# Fitting a minibinder to a WYL domain protein

How can one small protein satisfy positive charges, negative charges and oily side chains that lie side by side? That is the problem at this site on a WYL domain-containing protein from Polyangium, where arginines, a lysine and aspartates surround a patch of leucines and a tyrosine. All structures and binding changes here are computed from modelled interfaces, not measured.

Target sequence: MQPSKVVEVLEFLVPAADGEELLFRLEVLAHGTGKARRYRCRLYRLESFRFRVPSSKSGGRGRKWEEADYRSWVVDDGLGVDLLSYPSMAKARNAAVRTLKTQLGLP

Starting binder: MRKIIAVTITDKNGKVVEDAEVNEELEYTEKLAQIAQDQIDALFAEAKEEHGDDLTLTIEYSDGTIEKEN

Modelled complex:
């Protein structure tokens, strides 16, 4: 079992159909050593989450719950960006970028 | 549905000039199978640009099937 190392990070801002923008993060990962060294990609999407938290704005009004939004990078494994590994970093990156563009309908 | 496991591209002398392997950690769906095929087609086209047209694509599948394409 050998660790993977992030060797490159790319970020993409993609317009959505509803006028919002989607932010993707693509990591190029290396694993293995020497002749067995391989590269694959991992894709994240910036997501918004809603949580119920104790209200700090409500201070002394007793314990109330409010919705809070926060954003976090979450793994996106449905677009096939991390499907194949390659012996070349450039090939892994180029394949992932091409796949992302194709799956999102981008030129 | 059979899964693509590995791909190799060899020249006319049998030398491996490119390869790729499927990430076993992903759940293999019909959509991902089509994406894998598209990525393999692109890899083969790139290899032909780099090494010439006299190449053989070999695809290994999960059921032991091996397919070859020139």
């Amino acid at each position: 079992m050998q660790p993977s190392k992030v060797v490159e990070v790319l970020e993409f801002l993609v317009p959505a159909a509803d006028g919002e923008e989607l932010l993707f993060r693509l990591e190029v990962l290396a694993h293995g050593t020497g002749k067995a060294r391989r590269y694959r990609c991992r894709l994240y999407r910036l997501e918004s989450f809603r949580f119920r938290v104790p209200s700090s704005k409500s201070g002394g009004r007793g314990r109330k719950w409010e919705e809070a939004d926060y954003r976090s990078w979450v793994v996106d494994d449905g677009l096939g960006v991390d499907l194949l590994s390659y012996p070349s970093m450039a090939k892994a990156r180029n394949a992932a970028v091409r796949t992302l563009k194709t799956q999102l309908g981008l030129p | 549905m059979r899964k693509i496991i590995a791909v190799t591209i060899t020249d006319k002398n049998g030398k491996v000039v490119e390869d790729a392997e499927v990430n076993e950690e992903l759940e293999y769906t019909e959509k991902l199978a089509q994406i894998a095929q598209d990525q393999i087609d692109a890899l083969f086209a790139e290899a032909k640009e780099e090494h010439g047209d006299d190449l053989t694509l070999t695809i290994e599948y999960s059921d032991g099937t091996i397919e070859k394409e020139n």

The binder lays its second strand beside a target strand, with a loop and a helix covering the neighboring surface. Arg38, Arg40 and all residues numbered above 70 belong to the target; the rest are the binder's. Each candidate is compared with the working design, the best so far, and its replacements carry forward only where stated.

## The strand edge and the helix face

What does D19E do in the binder's strand? Predicted affinity stays about the same. Asp19 forms a salt bridge with the target's Arg38 and rests against Pro87, while the longer glutamate keeps only the proline contact. That bridge appears dispensable, perhaps because Glu21 also pairs with Arg38.

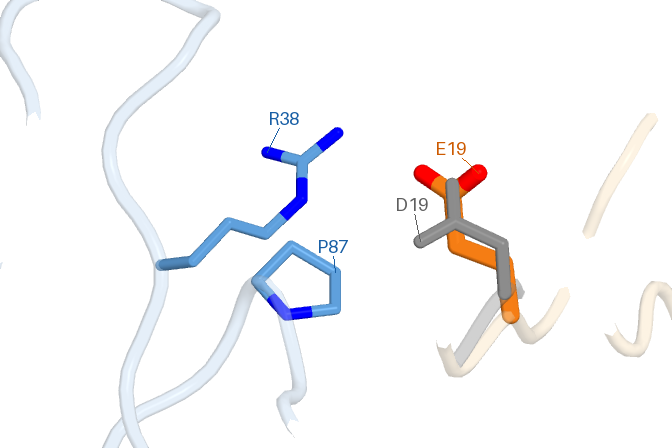
D19E near the target's Arg38 and Pro87, with the old side chain gray, the new one orange and target residues blue. Dashes in these pictures mark polar contacts in a single prediction; the discussion ignores those that don't recur across predictions.

How does I35Y fare in the helix? The predicted effect is neutral. Ile35 lies against the target's Gly80, Leu83 and Gln103; tyrosine meets Leu79 and Gln103 instead. Nearby, Lys31 and Gln39 lose hydrogen bonds, so the ring may simply trade one set of contacts for another.

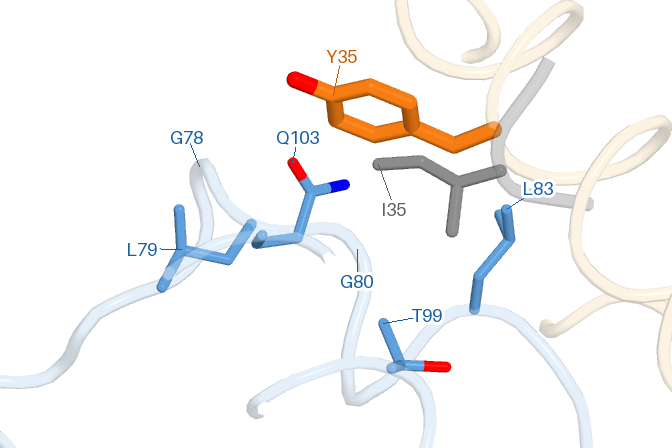
I35Y with the target's Leu79, Gly80, Leu83 and Gln103.

What about I35A at the same position? This candidate is expected to be a weaker binder. Alanine only grazes the target's Leu83 and Gln103, and Lys31 loses its hydrogen bond to the Gly78 backbone. A methyl group is probably too small to cover this surface.

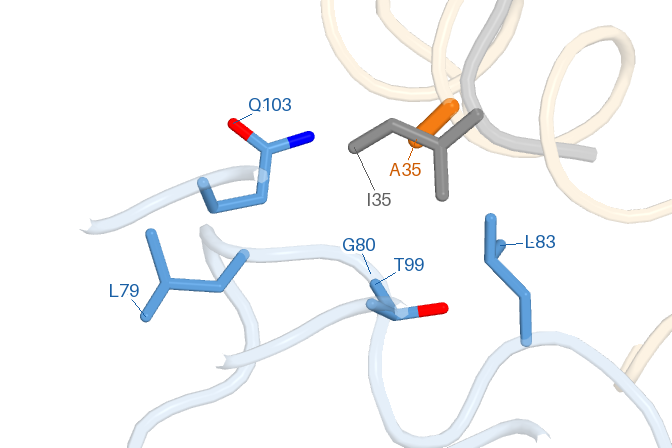
I35A with the target's Gly80, Leu83 and Gln103.

What happens with D19R, I35L and E46R together? Affinity is expected to change little. Arg19 faces the like-charged Arg38, Leu35 makes only glancing contact, and Arg46 exchanges a salt bridge with the target's Lys91 for a place against Arg98. The contacts look poorer and do not explain this tolerance.

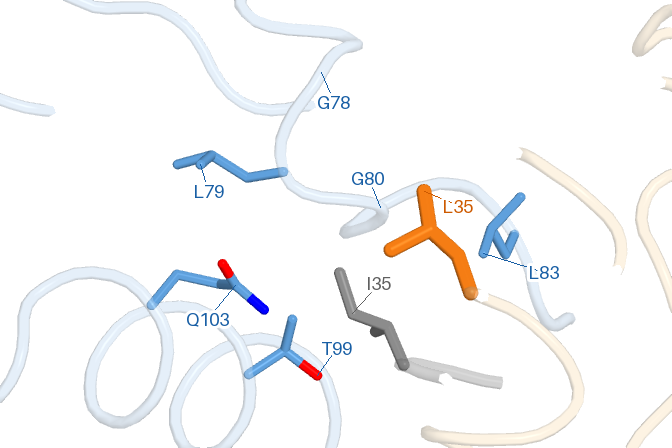
I35L with the target's Gly78, Gly80, Leu83 and Gln103.

How do E18Q, Q39M and L43F work as a set? Their predicted effect is negative. Gln18 touches the target's Lys91 but cannot form a salt bridge. Met39 lies against Leu83, Leu84 and Thr99 without glutamine's hydrogen bonds to Thr99 and the Gly80 backbone, while Phe43 keeps the Tyr86 contact. Lost polar pairing may be the cost, though no replacement is isolated.

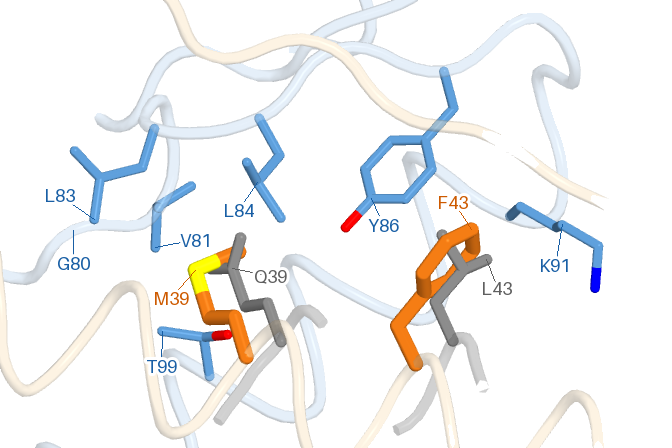
Q39M and L43F with the target's Gly80, Leu83, Leu84, Tyr86 and Thr99.

What does E46K do alone? It is expected to reduce affinity. The helix loses the salt bridges from both Glu46 and Glu50 to the target's Lys91, and the new lysine sits near the positive Arg98. An acid seems to suit this basic patch, although the earlier combination containing Arg46 shows that a reversal is not always costly.

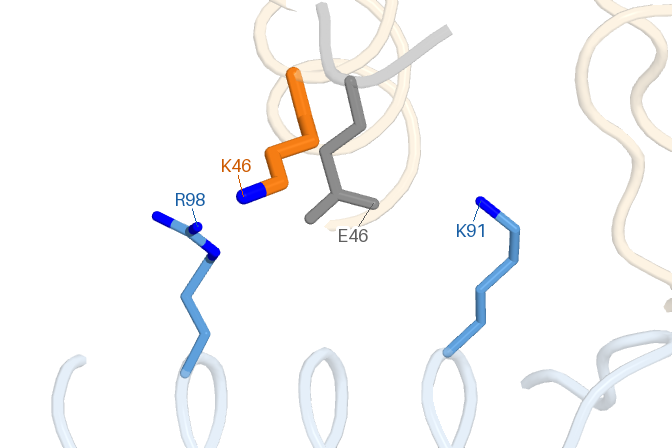
E46K with the target's Lys91 and Arg98.

## The loop and its flanks

Where do D19E, L26K and K31L lead? The candidate is expected to be a stronger binder, and all three replacements enter the working design. Lys26 keeps leucine's contacts with the target's Asp82 and Leu83, adding a salt bridge to Asp82 and a hydrogen bond to the Asp77 backbone. Asn23 gains hydrogen bonds to Leu83 and Ser85. Glu19 drops the Arg38 bridge, and Leu31 has no lasting target contact. Lysine's greasy stem and charged tip plausibly suit this mixed surface, but the credit is shared.

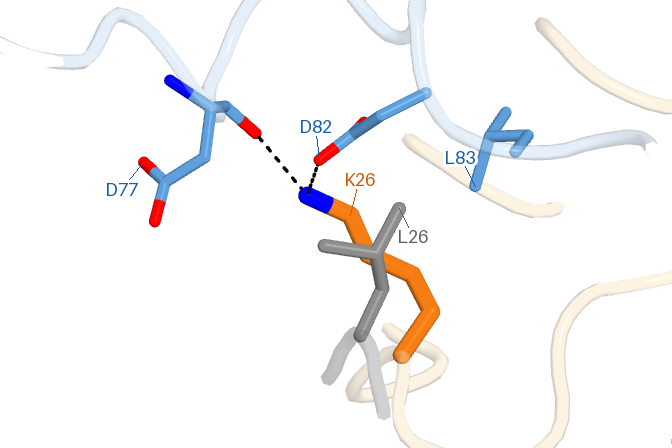
L26K with the target's Asp77, Asp82 and Leu83.

What follows from E21S, N23Q and I35S? The predicted effect is strongly negative. Ser21 keeps the backbone pairing with the target's Ser85 but loses the Arg38 salt bridge. Gln23 hydrogen bonds to Arg40 yet gives up asparagine's contacts with Leu84 and Ser85. Ser35 bonds to the Leu79 backbone and leaves Leu83 and Gln103. The new hydrogen bonds apparently cannot repay the lost charge pairing and packing.

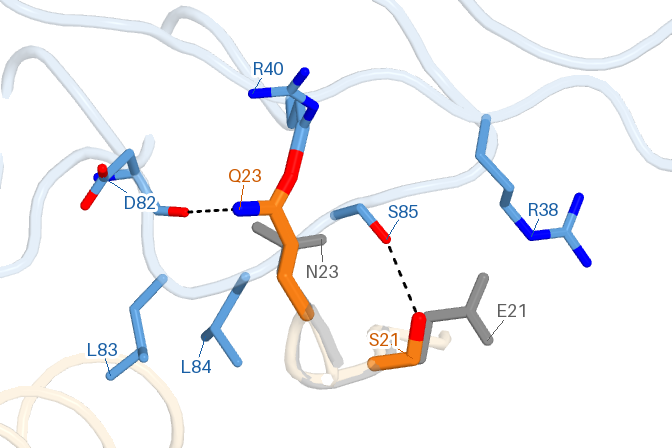
N23Q and E21S with the target's Arg38, Arg40, Asp82, Leu83, Leu84 and Ser85.

How does the binder respond to E19H, E21T and E46R? It is expected to be much weaker. His19 only brushes the target, Thr21 keeps its backbone pairing without the Arg38 bridge, and Arg46 leaves Lys91 to sit against Arg98. Removing three acids from a basic surface is a likely cause; unlike the earlier, tolerated Arg46 combination, this one also removes Glu21.

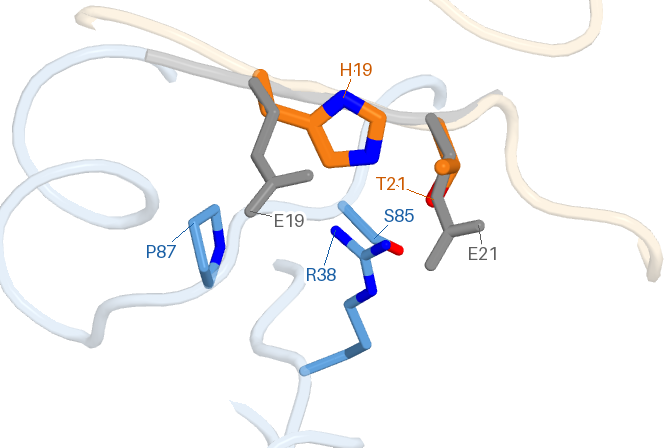
E21T and E19H with the target's Arg38, Ser85 and Pro87.

What does K26L do by itself? The predicted effect is negative. Leucine still touches the target's Asp82 and Leu83, but forms neither the salt bridge nor the hydrogen bond to Asp77. This single reversion suggests that lysine's charged tip contributes to the earlier gain.

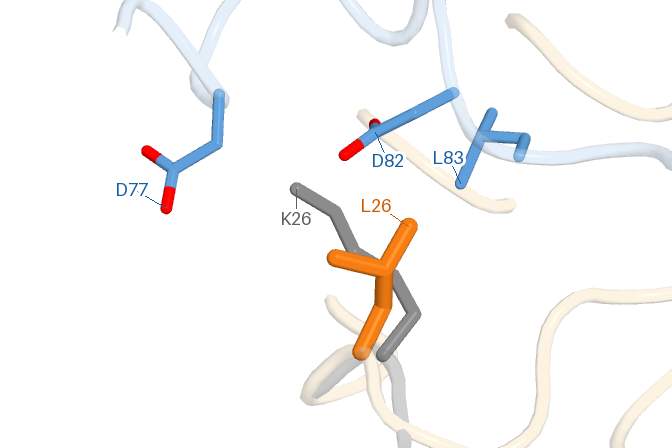
K26L with the target's Asp77, Asp82 and Leu83.

And E18I, K26E and E46K in combination? They are expected to reduce affinity sharply. None of the new side chains holds a steady contact with the target. Positions 18 and 46 lose their bridges to Lys91, and position 26 loses its bridge to Asp82, which a glutamate would tend to repel. Both charged regions seem to let go together.

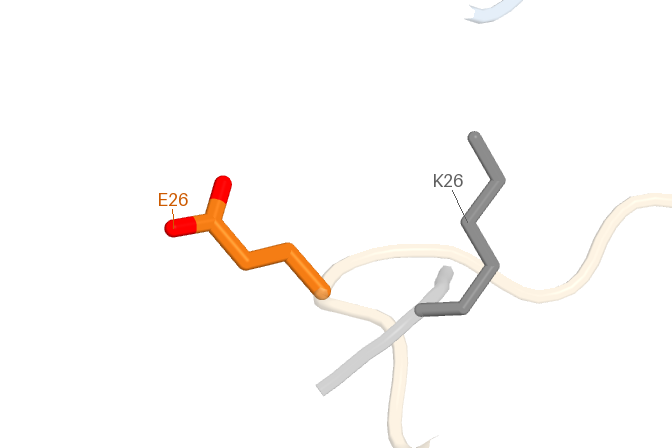
K26E, with the old binder laid onto the new pose and no target residue near enough to draw.

What comes of E19D, K26L and L32Y? A weaker binder is expected. Asp19 regains the bridge to the target's Arg38, and Tyr32 hydrogen bonds to the Asp77 backbone while still touching Leu83. However, Leu26 lacks the Asp82 bridge and Asn23 loses hydrogen bonds. The additions do not appear to offset the loss of lysine.

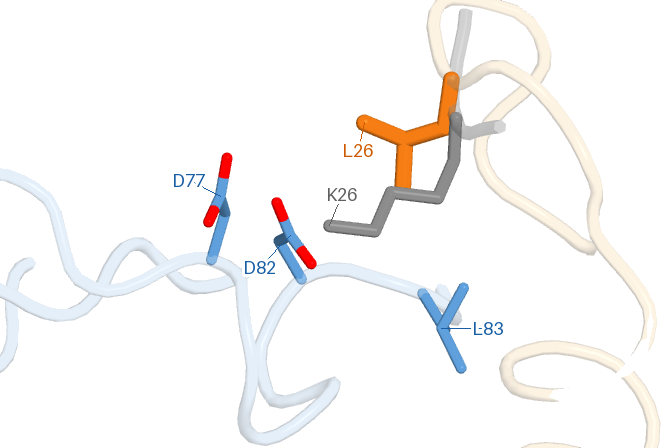
K26L, as part of this combination, with the target's Asp77, Asp82 and Leu83.

## Around the target's Tyr86

What is the effect of E19D, A20K and L43M? Predicted affinity falls steeply, and the binder has no reliable placement from which to read new contacts. In the working design, Ala20 and Leu43 both lie against the target's Tyr86. A long, charged lysine may not fit where alanine does, but that remains a guess.

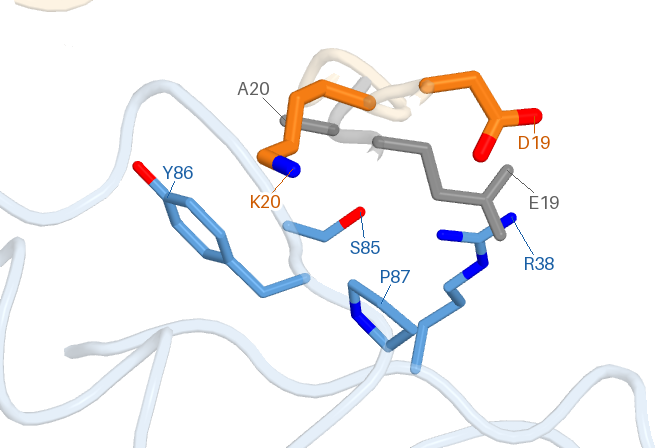
A20K and E19D with the target's Arg38, Ser85, Tyr86 and Pro87.

How about E19D, E21Q and L43V? These are expected to reduce affinity. Asp19 bridges to the target's Arg38, while Gln21 touches that arginine without a charge to pair with it. Val43 still reaches Tyr86, but Val22 leaves Leu84 and Asn23 loses hydrogen bonds. An acid at 19 may be no substitute for one at 21, though the smaller valine could also matter.

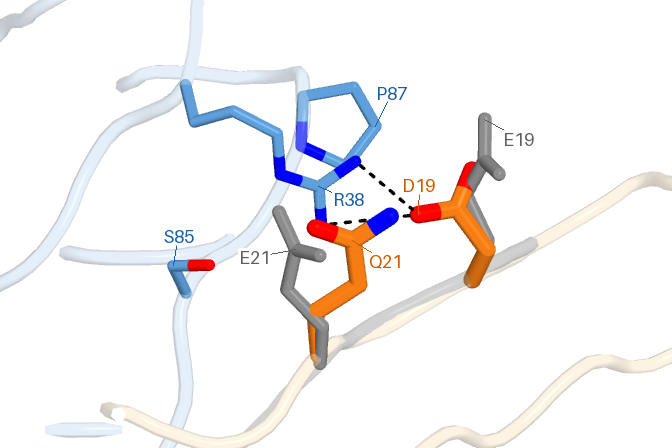
E21Q and E19D with the target's Arg38, Ser85 and Pro87.

## From the loop along the helix

What does E27L do in the loop? It is expected to enhance affinity and joins the working design. Glu27 has no steady partner, whereas leucine settles against the target's Leu83, as Ala36 now does too. Covering this hydrophobic side chain seems to outweigh the loss of Asn23 hydrogen bonds and of a salt bridge between Glu25 and Arg40.

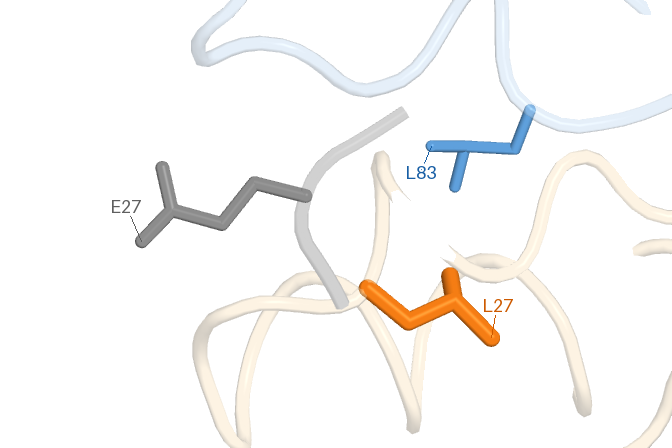
E27L with the target's Leu83, the old binder laid onto the new pose.

What do L32Q, A33R and H51Y bring to the helix? Their predicted effect is positive, and all three are carried forward. Gln32 touches the target's Leu83 just as leucine does, and positions 33 and 51 make no steady contact before or after. Asn23 gains contacts with Arg40 and Leu84, while Ala36 leaves Leu83. The replaced residues' own contacts do not explain the gain.

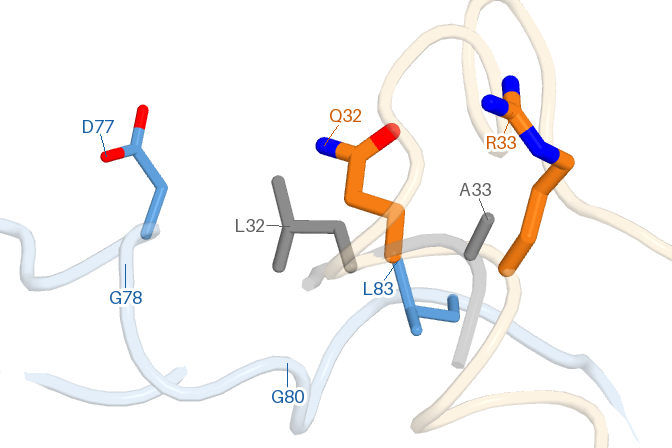
L32Q and A33R with the target's Asp77, Gly78, Gly80 and Leu83.

How do E18R, Q32Y and E46W perform? The candidate is expected to be a far weaker binder. Arg18 puts a positive charge beside the target's Lys91, and Tyr32 only skims Asp77 and Leu83. Trp46 lies against Ala95 and Arg98 but forfeits glutamate's bridges to Lys91 and Arg98. Aromatic bulk apparently cannot make up for the missing charge pairs.

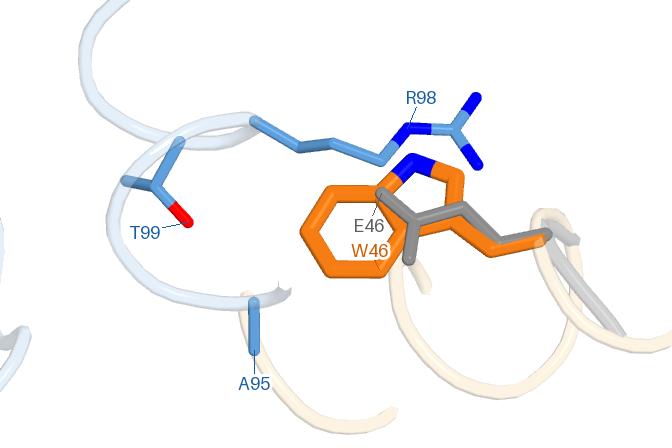
E46W with the target's Ala95, Arg98 and Thr99, the old binder laid onto the new pose.

## What the target asks of a binder

The best design carries D19E, L26K, E27L, K31L, L32Q, A33R and H51Y. It is expected to be a much stronger binder than the start, and its interface is modelled with confidence.

Final binder: MRKIIAVTITDKNGKVVEEAEVNEEKLYTELQRQIAQDQIDALFAEAKEEYGDDLTLTIEYSDGTIEKEN

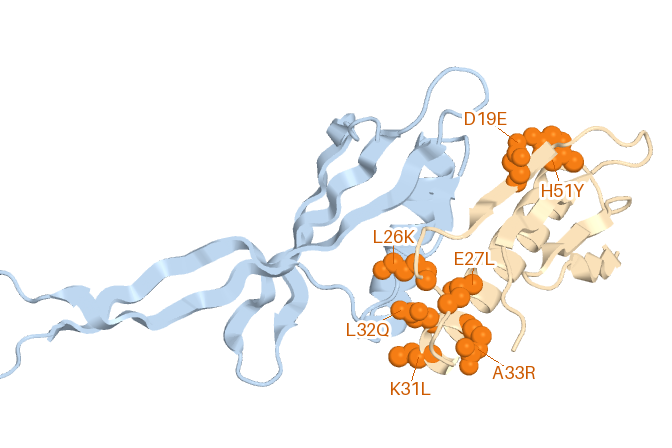
The final complex, with the target pale blue, the binder pale orange and side chains that differ from the start as orange spheres.

The predictions favor acids facing the target's basic residues: Glu21 at Arg38, Glu18 at Lys91, and Glu46 at Lys91 and Arg98. Position 19 is more forgiving. Across from Asp82, they favor lysine at 26 over leucine.

Around the target's Leu83, they favor leucine at 27 and a substantial side chain such as isoleucine at 35. Ala20 and Leu43 cover Tyr86, and Val22 meets Leu84. Backbone pairing at 21 and 23, with hydrogen bonds from Asn23 and Gln39, completes the interface, though evidence for these packing and hydrogen-bonding residues comes only from combined replacements, apart from positions 27 and 35.

The predictions argue against shrinking position 35, removing the positive charge at 26, and stripping away the acids at 18, 21 and 46, especially more than one at a time.